# A nanobody against a rust fungus RNase H-like domain

A glutamate on one of the target's strands offers hydrogen bonds amid a patch of aromatic and aliphatic side chains. The target is a reverse transcriptase/retrotransposon-derived RNase H-like domain-containing protein from *Austropuccinia psidii* MF-1, and the binder is a nanobody. All structures and effects here come from comparing computer-predicted interfaces, not from measurement.

Target sequence: MTVDRVKAFDSLTEALTTAPLLLMPDFKLPFKLYIEASGDGLGAALHQAQIINDKSVEGPICFISRQIKPTEAIYGASQMACLCLVWALEKLNYFLEGCVFEVITDCTAVK

Starting nanobody, numbered sequentially along the chain: QWQLVESGGGLVQAGGSLRLSCTASGFTFSRAIMGWYRQTAGNEREWVAFIFPGGSPYYADSVKGRFTISRDNAKNTVYLQMNSLKPEDTAVYYCAAIYSGPGGGISYRFYWGQGTPVTVSS

Computed backbone of the complex, before any changes:
């Protein structure tokens, strides 16, 4: 088996083992945006509750993350939470522009 | 070379408790969002809970107040404590990891375990 065929086999195996967890977005329905800012970085998970087989099922649409920049390491908790929210809104603008959404976070400064 | 190994599933009476564990290797666990999903026969996998790298946990409405997700980054392990179990919690439970490589961003990979069956009898 050549290197190219081994790479193709590994890619196919990986695709099968990562079968989609993600929902297709329905832009007529509200989104849920979960965020976290911590010493480990910024993260966001975009979810939506959809009716599937006559049941309400919540699932993920997408995920984003990044590392904290050195200049951001000195931020307080409130500044980090606001940074995370602004960053997530910018990155996920395609989904959220003109849509209803709820922001879900542990940080009281954002609430 | 990534691997997720679930344990702790089994048969339990309604109202009982189980603790699921999932140990990970082959990726940077401390940067991954870890989660639990479940699947009943004939249905899509349903989100149960996830936990951010920094420890913020979130839950599906159907399990809030009964289930607790936690993580131990030193042991590369995520846990799901399931209390007050109901027959409708019967499913195969899958550990999942969502890892964006060193650069971060939208380009991320999903890793799955093989699942651990949980049966809650009435």
């Amino acid at each position: 088996m050549t290197v190219d065929r081994v790479k193709a086999f590994d890619s196919l195996t990986e695709a099968l083992t990562t079968a989609p967890l993600l929902l297709m977005p329905d832009f007529k329905l509200p989104f849920k945006l979960y965020i976290e800012a911590s010493g480990d970085g910024l993260g966001a998970a975009l979810h939506q509750a959809q009716i599937i087989n006559d049941k309400s099922v919540e699932g993920p649409i997408c995920f984003i993350s990044r590392q904290i920049k050195p200049t951001e390491a000195i931020y307080g908790a409130s500044q980090m939470a606001c940074l995370c929210l602004v960053w997530a809104l910018e990155k996920l603008n395609y989904f959220l522009e003109g849509c209803v959404f709820e922001v879900i976070t542990d940080c009281t400064a954002v609430k | 070379q990534w691997q997720l190994v679930e344990s702790g599933g089994g048969l339990v009476q309604a109202g009982g408790s189980l603790r699921l564990s999932c140990t990970a290797s082959g990726f940077t666990f401390s940067r991954a969002i870890m989660g639990w999903y479940r699947q009943t026969a004939g249905n899509e996998r349903e989100w149960v809970a996830f936990i951010f790298p920094g420890g913020s946990p979130y839950y599906a409405d159907s399990v809030k107040g009964r289930f607790t997700i936690s993580r131990d980054n030193a042991k590369n392990t995520v846990y799901l404590q399931m209390n007050s179990l109901k027959p409708e919690d019967t499913a195969v439970y899958y550990c999942a990891a969502i890892y964006s490589g060193p650069g971060g961003g939208i380009s991320y990979r999903f890793y799955w375990g093989q699942g651990t069956p949980v049966t809650v009898s009435s």

That glutamate, Glu36, meets the binder's CDR2 loop. CDR3 lies along target Phe63 to Ser65, while the binder's framework reaches target Leu21.

## The CDR3 loop

Does mutating binder Ser107 to Gly do anything to binding at all? Yes, it is predicted to strengthen it, and this candidate becomes the current lead. Neither residue touches the target consistently, so the contacts do not explain the gain.

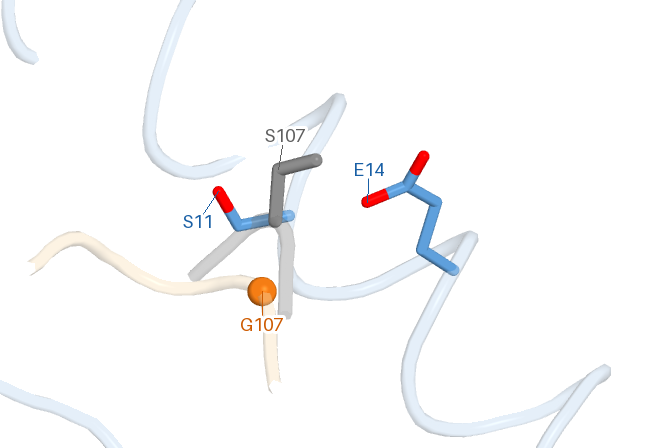
Ser107 to Gly, with the old residue gray, the new one orange, and target Ser11 and Glu14 blue. The close-ups each come from a single predicted structure, whose polar contacts are dashed; the text counts only contacts that most of the models share.

What is the net effect of changing binder Gly103 to Ala and Gly107 to Leu? A large predicted loss, so the current lead stays. Gly103 only grazes target Arg66 and Gln67, and Gly107 has no stable partner, yet the candidate cannot be placed reliably. The loop may need the flexibility of at least one glycine.

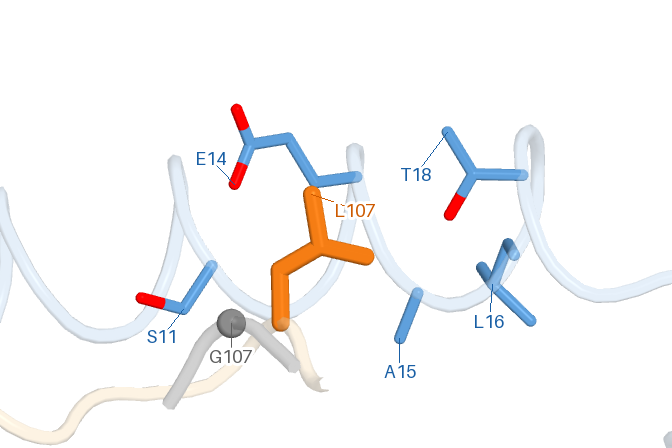
Gly107 to Leu, laid onto the earlier pose near target Glu14, Ala15 and Thr18.

Does changing binder Gly105 to Glu and Tyr108 to Phe enhance binding? Yes, modelled binding improves, and both mutations carry forward. Position 105 gives up its backbone hydrogen bonding to target Ser65. Position 108 keeps target Phe63 and exchanges Ala15 for Leu16, Leu22 and Cys62. Losing the hydroxyl plausibly suits these nonpolar neighbors, though neither mutation is tested alone.

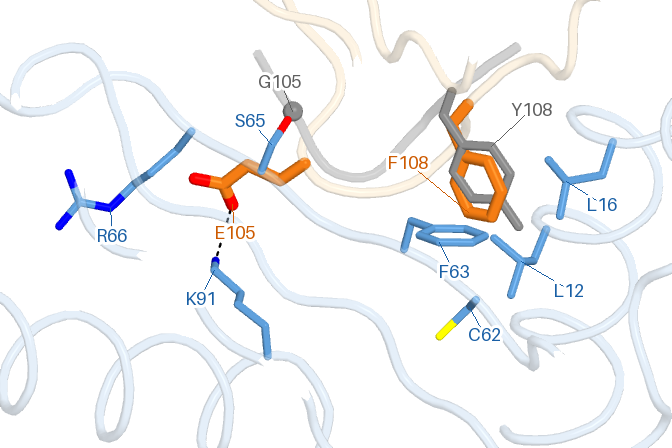
Tyr108 to Phe and Gly105 to Glu, with target Leu16, Phe63, Ser65 and Lys91.

## CDR2 and the strand bearing Glu36

Does mutating binder Pro53 to Ala affect binding at all? Not really: it is predicted to be neutral, and Pro53 stays. Either residue just brushes target Glu36. CDR3 gains backbone hydrogen bonds to target Phe63 and Ser65 and contact with Cys62, without evident benefit.

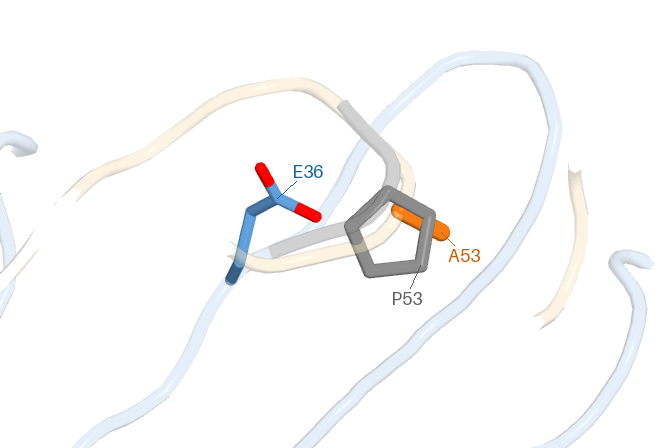
Pro53 to Ala beside target Glu36.

What is the net effect of changing binder Ser56 to Asn and Tyr58 to Leu? A large computed loss, and both are discarded. In the current lead, Ser56 hydrogen-bonds to target Glu36 and Asp106, while Tyr58 rests against target Tyr34 and Ile104. The candidate has no dependable bound arrangement, and disrupting either set of contacts could be responsible.

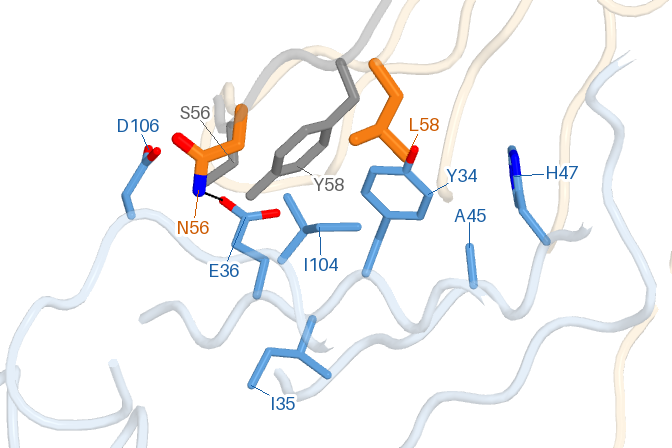
Tyr58 to Leu and Ser56 to Asn, with target Tyr34, Glu36, Ile104 and Asp106.

Does mutating binder Tyr58 to Ile enhance binding? No, it sharply reduces predicted binding, so Tyr58 stays. Isoleucine keeps target Tyr34 but loses Ile104. The nanobody shifts, its Phe50 leaving target Tyr34 and Ala45 for Pro60 and Phe63. A short, branched side chain seems unable to span the surface that the ring covers.

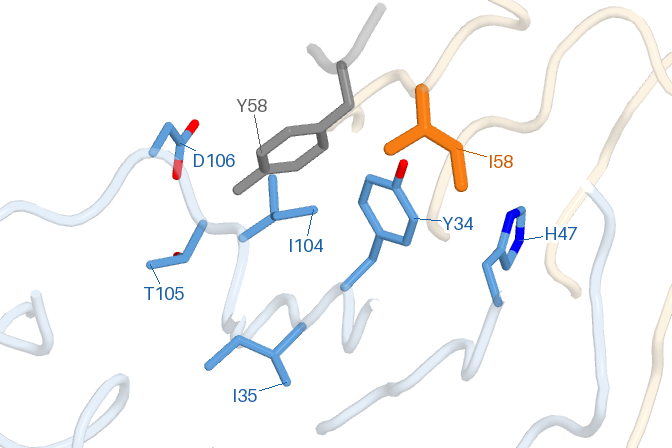
Tyr58 to Ile, with target Tyr34, His47 and Ile104.

## Across the central strands

Does changing binder Phe52 to Arg and Phe108 to Trp do anything to binding? Yes, it greatly weakens modelled binding, and the candidate is dropped. Phe52 ordinarily covers target Tyr34, Ile35, Glu36, Gly43 and Ala44, while Phe108 sits in the nonpolar patch around target Phe63. With no trustworthy complex, the effects of added charge and added bulk cannot be separated.

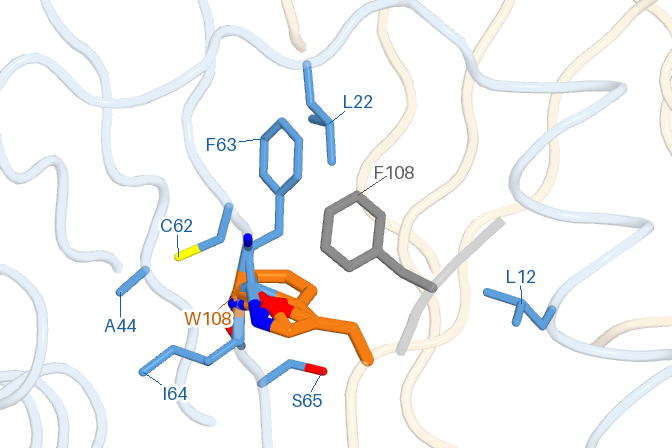
Phe108 to Trp, with target Leu22, Cys62 and Phe63.

What is the net result of pairing binder Phe52 to Arg with Glu105 to Gln? A large predicted loss, leaving the current lead unchanged. The nanobody's placement is again uncertain. Glu105 only skims target Ser65, so suspicion falls on replacing the well-packed Phe52 ring.

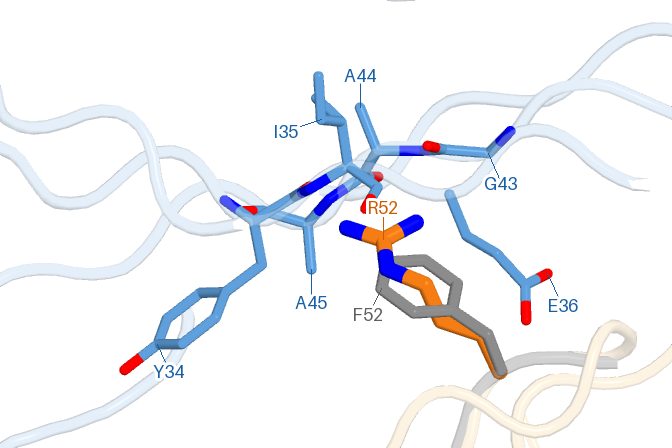
Phe52 to Arg, laid onto the earlier pose by target Tyr34, Glu36 and Gly43.

Does changing binder Ile98 to Thr and Gly107 to Leu enhance binding? No, predicted binding is essentially unaltered, and the pair is not adopted. Threonine preserves the contact with target Phe63, and Leu107 adds a hydrogen bond between its backbone and that residue's. Leucine is tolerated here, which suggests that the earlier loss involves Gly103 to Ala, alone or in combination.

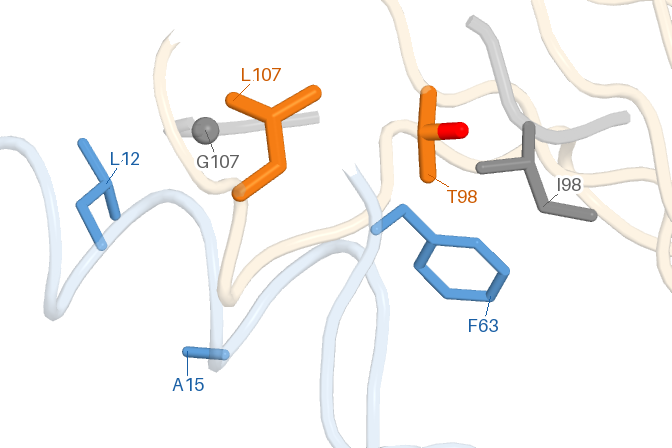
Gly107 to Leu and Ile98 to Thr, with target Leu12, Ala15 and Phe63.

Does mutating binder Phe110 to Leu make any difference? Yes, it weakens computed binding, so Phe110 stays. The ring lies against target Leu22 and Phe63, whereas leucine reaches only Leu21, which also loses its contact with binder Arg45. Hydrophobicity alone appears insufficient without the ring's breadth.

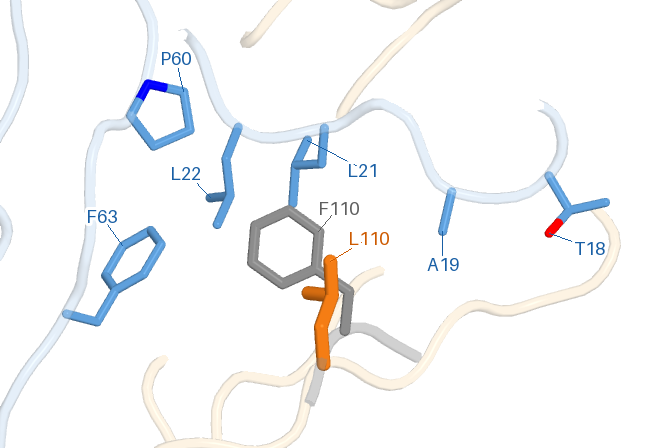
Phe110 to Leu, with target Leu21, Leu22 and Phe63.

## Around the target's Tyr34 and Gly43

What is the net effect of changing binder Arg31 to Ile and Phe52 to Val? A large predicted loss, and neither is kept. No reliable complex emerges. Arg31, in CDR1, has only a glancing contact with target Gln67, making the missing ring at position 52 the likelier cause.

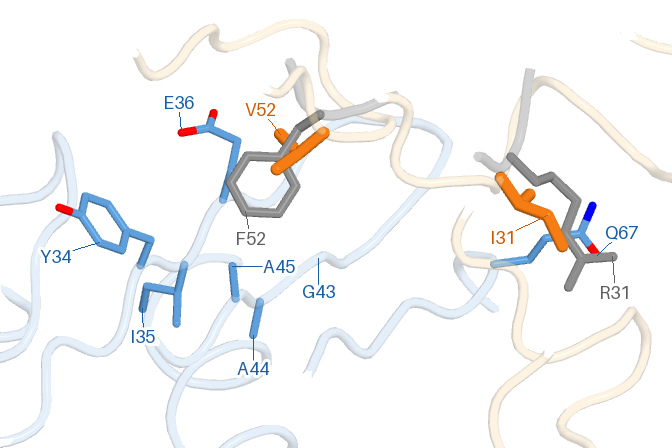
Phe52 to Val and Arg31 to Ile, with target Tyr34, Gly43 and Gln67.

Does combining binder Phe52 to Val with Glu105 to Arg improve binding? No, modelled binding falls steeply, and the current lead stands. This candidate also lacks a convincing placement. Glu105 has little contact with target Ser65 to lose, whereas valine probably cannot cover the surface beneath Phe52, although it is never tested alone.

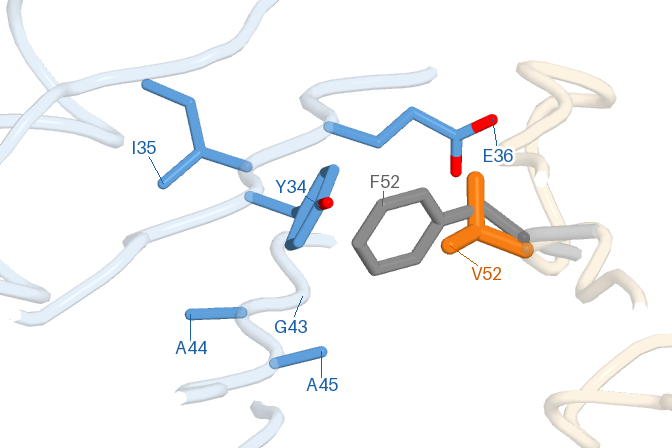
Phe52 to Val, laid onto the earlier pose by target Tyr34, Gly43 and Ala44.

Does mutating binder Phe52 to Arg do anything by itself? Yes, it severely weakens predicted binding and is rejected. This one mutation is enough to leave the binding mode unresolved. Target Gly43 and Ala44 likely form a shallow floor suited to a flat, nonpolar ring, and a positive charge near target Glu36 is apparently no substitute.

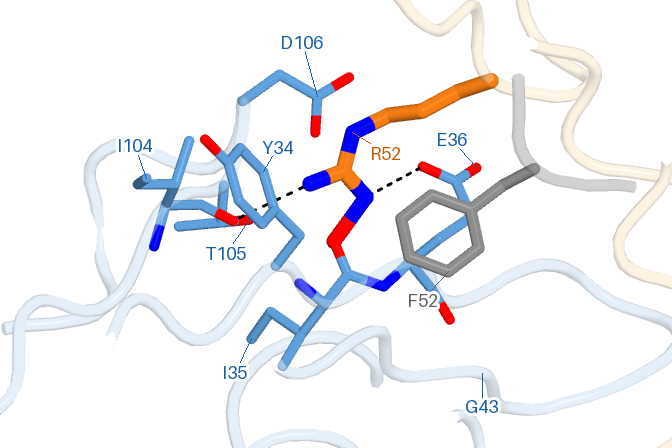
Phe52 to Arg, with target Tyr34, Glu36, Gly43 and Asp106.

## The rim of the CDR2 site

What is the net effect of mutating binder Ser56 to Phe? A large computed loss, so serine remains. The candidate finds no credible fit. Phenylalanine lacks the hydroxyl that bonds to target Glu36 and Asp106, and it probably crowds those acidic groups.

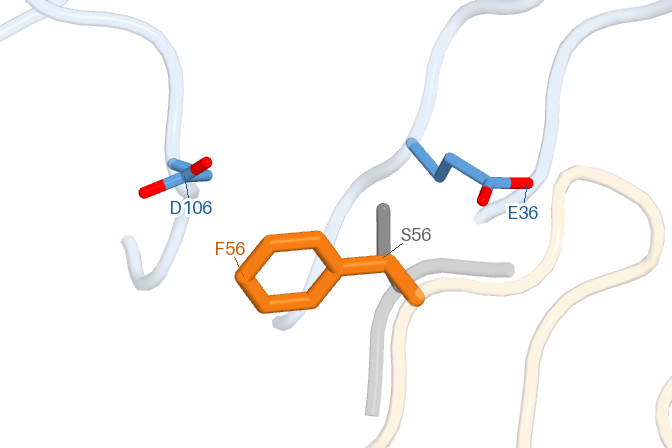
Ser56 to Phe, with target Glu36 and Asp106.

Does changing binder Pro53 to His and Phe108 to Val enhance binding? No, expected binding is about the same, and the current lead is retained. Where proline brushes target Glu36, histidine meets Asp40. Valine keeps only Phe63 among the ring's target partners, and binder Arg45 loses target Leu21. The mutations may offset each other, or both positions may be tolerant.

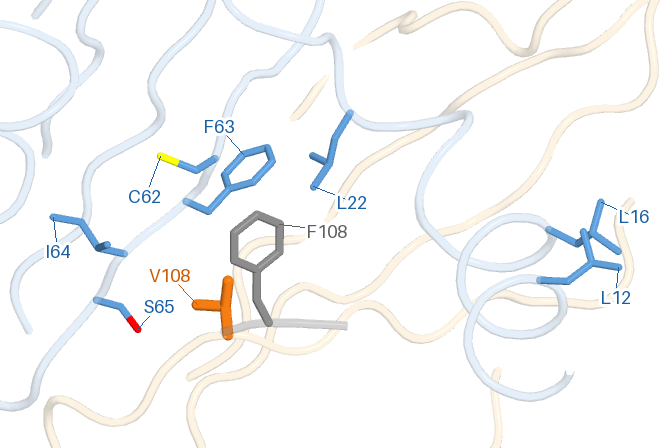
Phe108 to Val, with target Leu16, Leu22, Cys62 and Phe63.

Does changing binder Phe52 to Tyr and Gly54 to His affect binding? Yes, predicted binding is far weaker, and both are set aside. The modelled complex is too uncertain to interpret. The added hydroxyl may not fit the Phe52 site, or histidine may distort the turn where Gly54's backbone bonds to target Glu36.

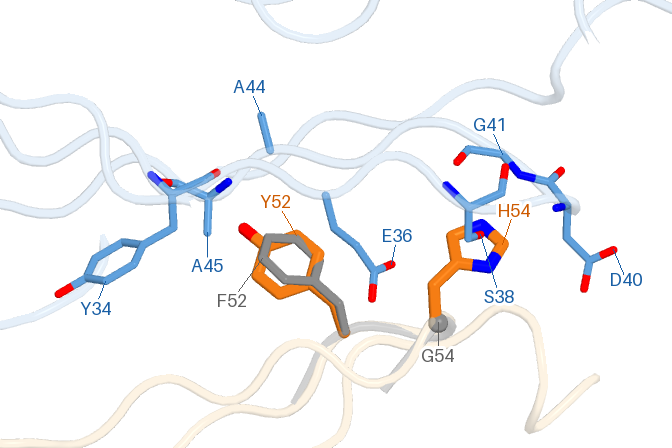
Phe52 to Tyr and Gly54 to His, laid onto the earlier pose near target Tyr34, Glu36 and Ser38.

## Beside the target's Phe63 and Ile64

What is the net effect of changing binder Ile98 to Thr and Ile106 to Ala? A predicted gain, making this candidate the current lead. Thr98 still meets target Phe63, while Ala106 gives up a faint contact with target Ile64. Binder Phe110 trades target Leu22 for Leu21. These modest changes do not clearly explain the gain, and neither mutation is isolated.

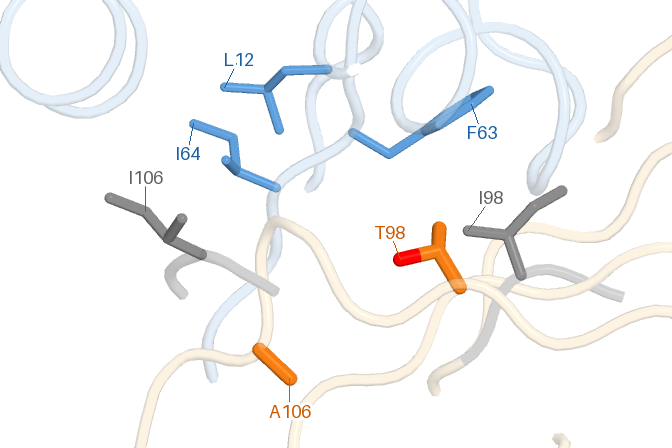
Ile98 to Thr and Ile106 to Ala, with target Leu12, Phe63 and Ile64.

## What this target wants

That candidate is the best overall, with far better predicted binding than the start. It carries Ile98 to Thr, Gly105 to Glu, Ile106 to Ala, Ser107 to Gly and Tyr108 to Phe, all in CDR3.

Final sequence: QWQLVESGGGLVQAGGSLRLSCTASGFTFSRAIMGWYRQTAGNEREWVAFIFPGGSPYYADSVKGRFTISRDNAKNTVYLQMNSLKPEDTAVYYCAATYSGPGGEAGFRFYWGQGTPVTVSS

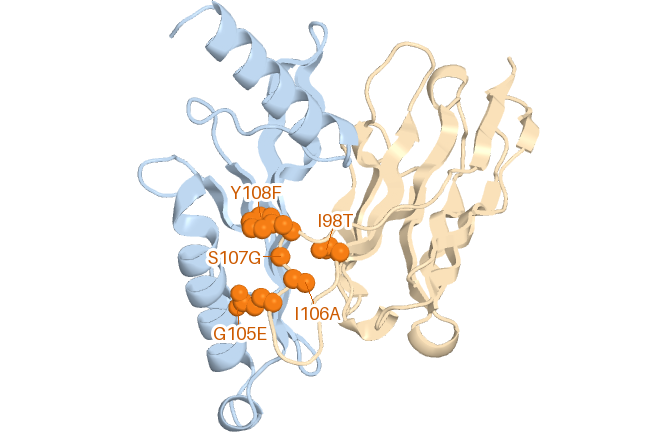
The final complex, with the target pale blue, the binder pale orange and the mutated side chains as orange spheres.

The predictions favor preserving the binder's CDR2 contacts: Phe52 over target Tyr34 and Gly43, a small hydroxyl-bearing Ser56 at target Glu36 and Asp106, and an aromatic Tyr58 spanning target Tyr34 and Ile104. The backbone of binder residues 54 to 56 also bonds to Glu36.

In CDR3, they favor a ring at 110 against target Phe63, with small residues at 106 and 107 in the best combination. In the final model, binder Glu105 forms a salt bridge with target Lys91 and a hydrogen bond with Trp87, though its own contribution is untested. Binder Phe108 no longer makes a steady contact there.

The changes to avoid in the binder are arginine at 52, a bulky ring at 56, and smaller aliphatic replacements at 58 or 110. Every candidate that alters position 52, 56 or 58 is predicted to bind far worse.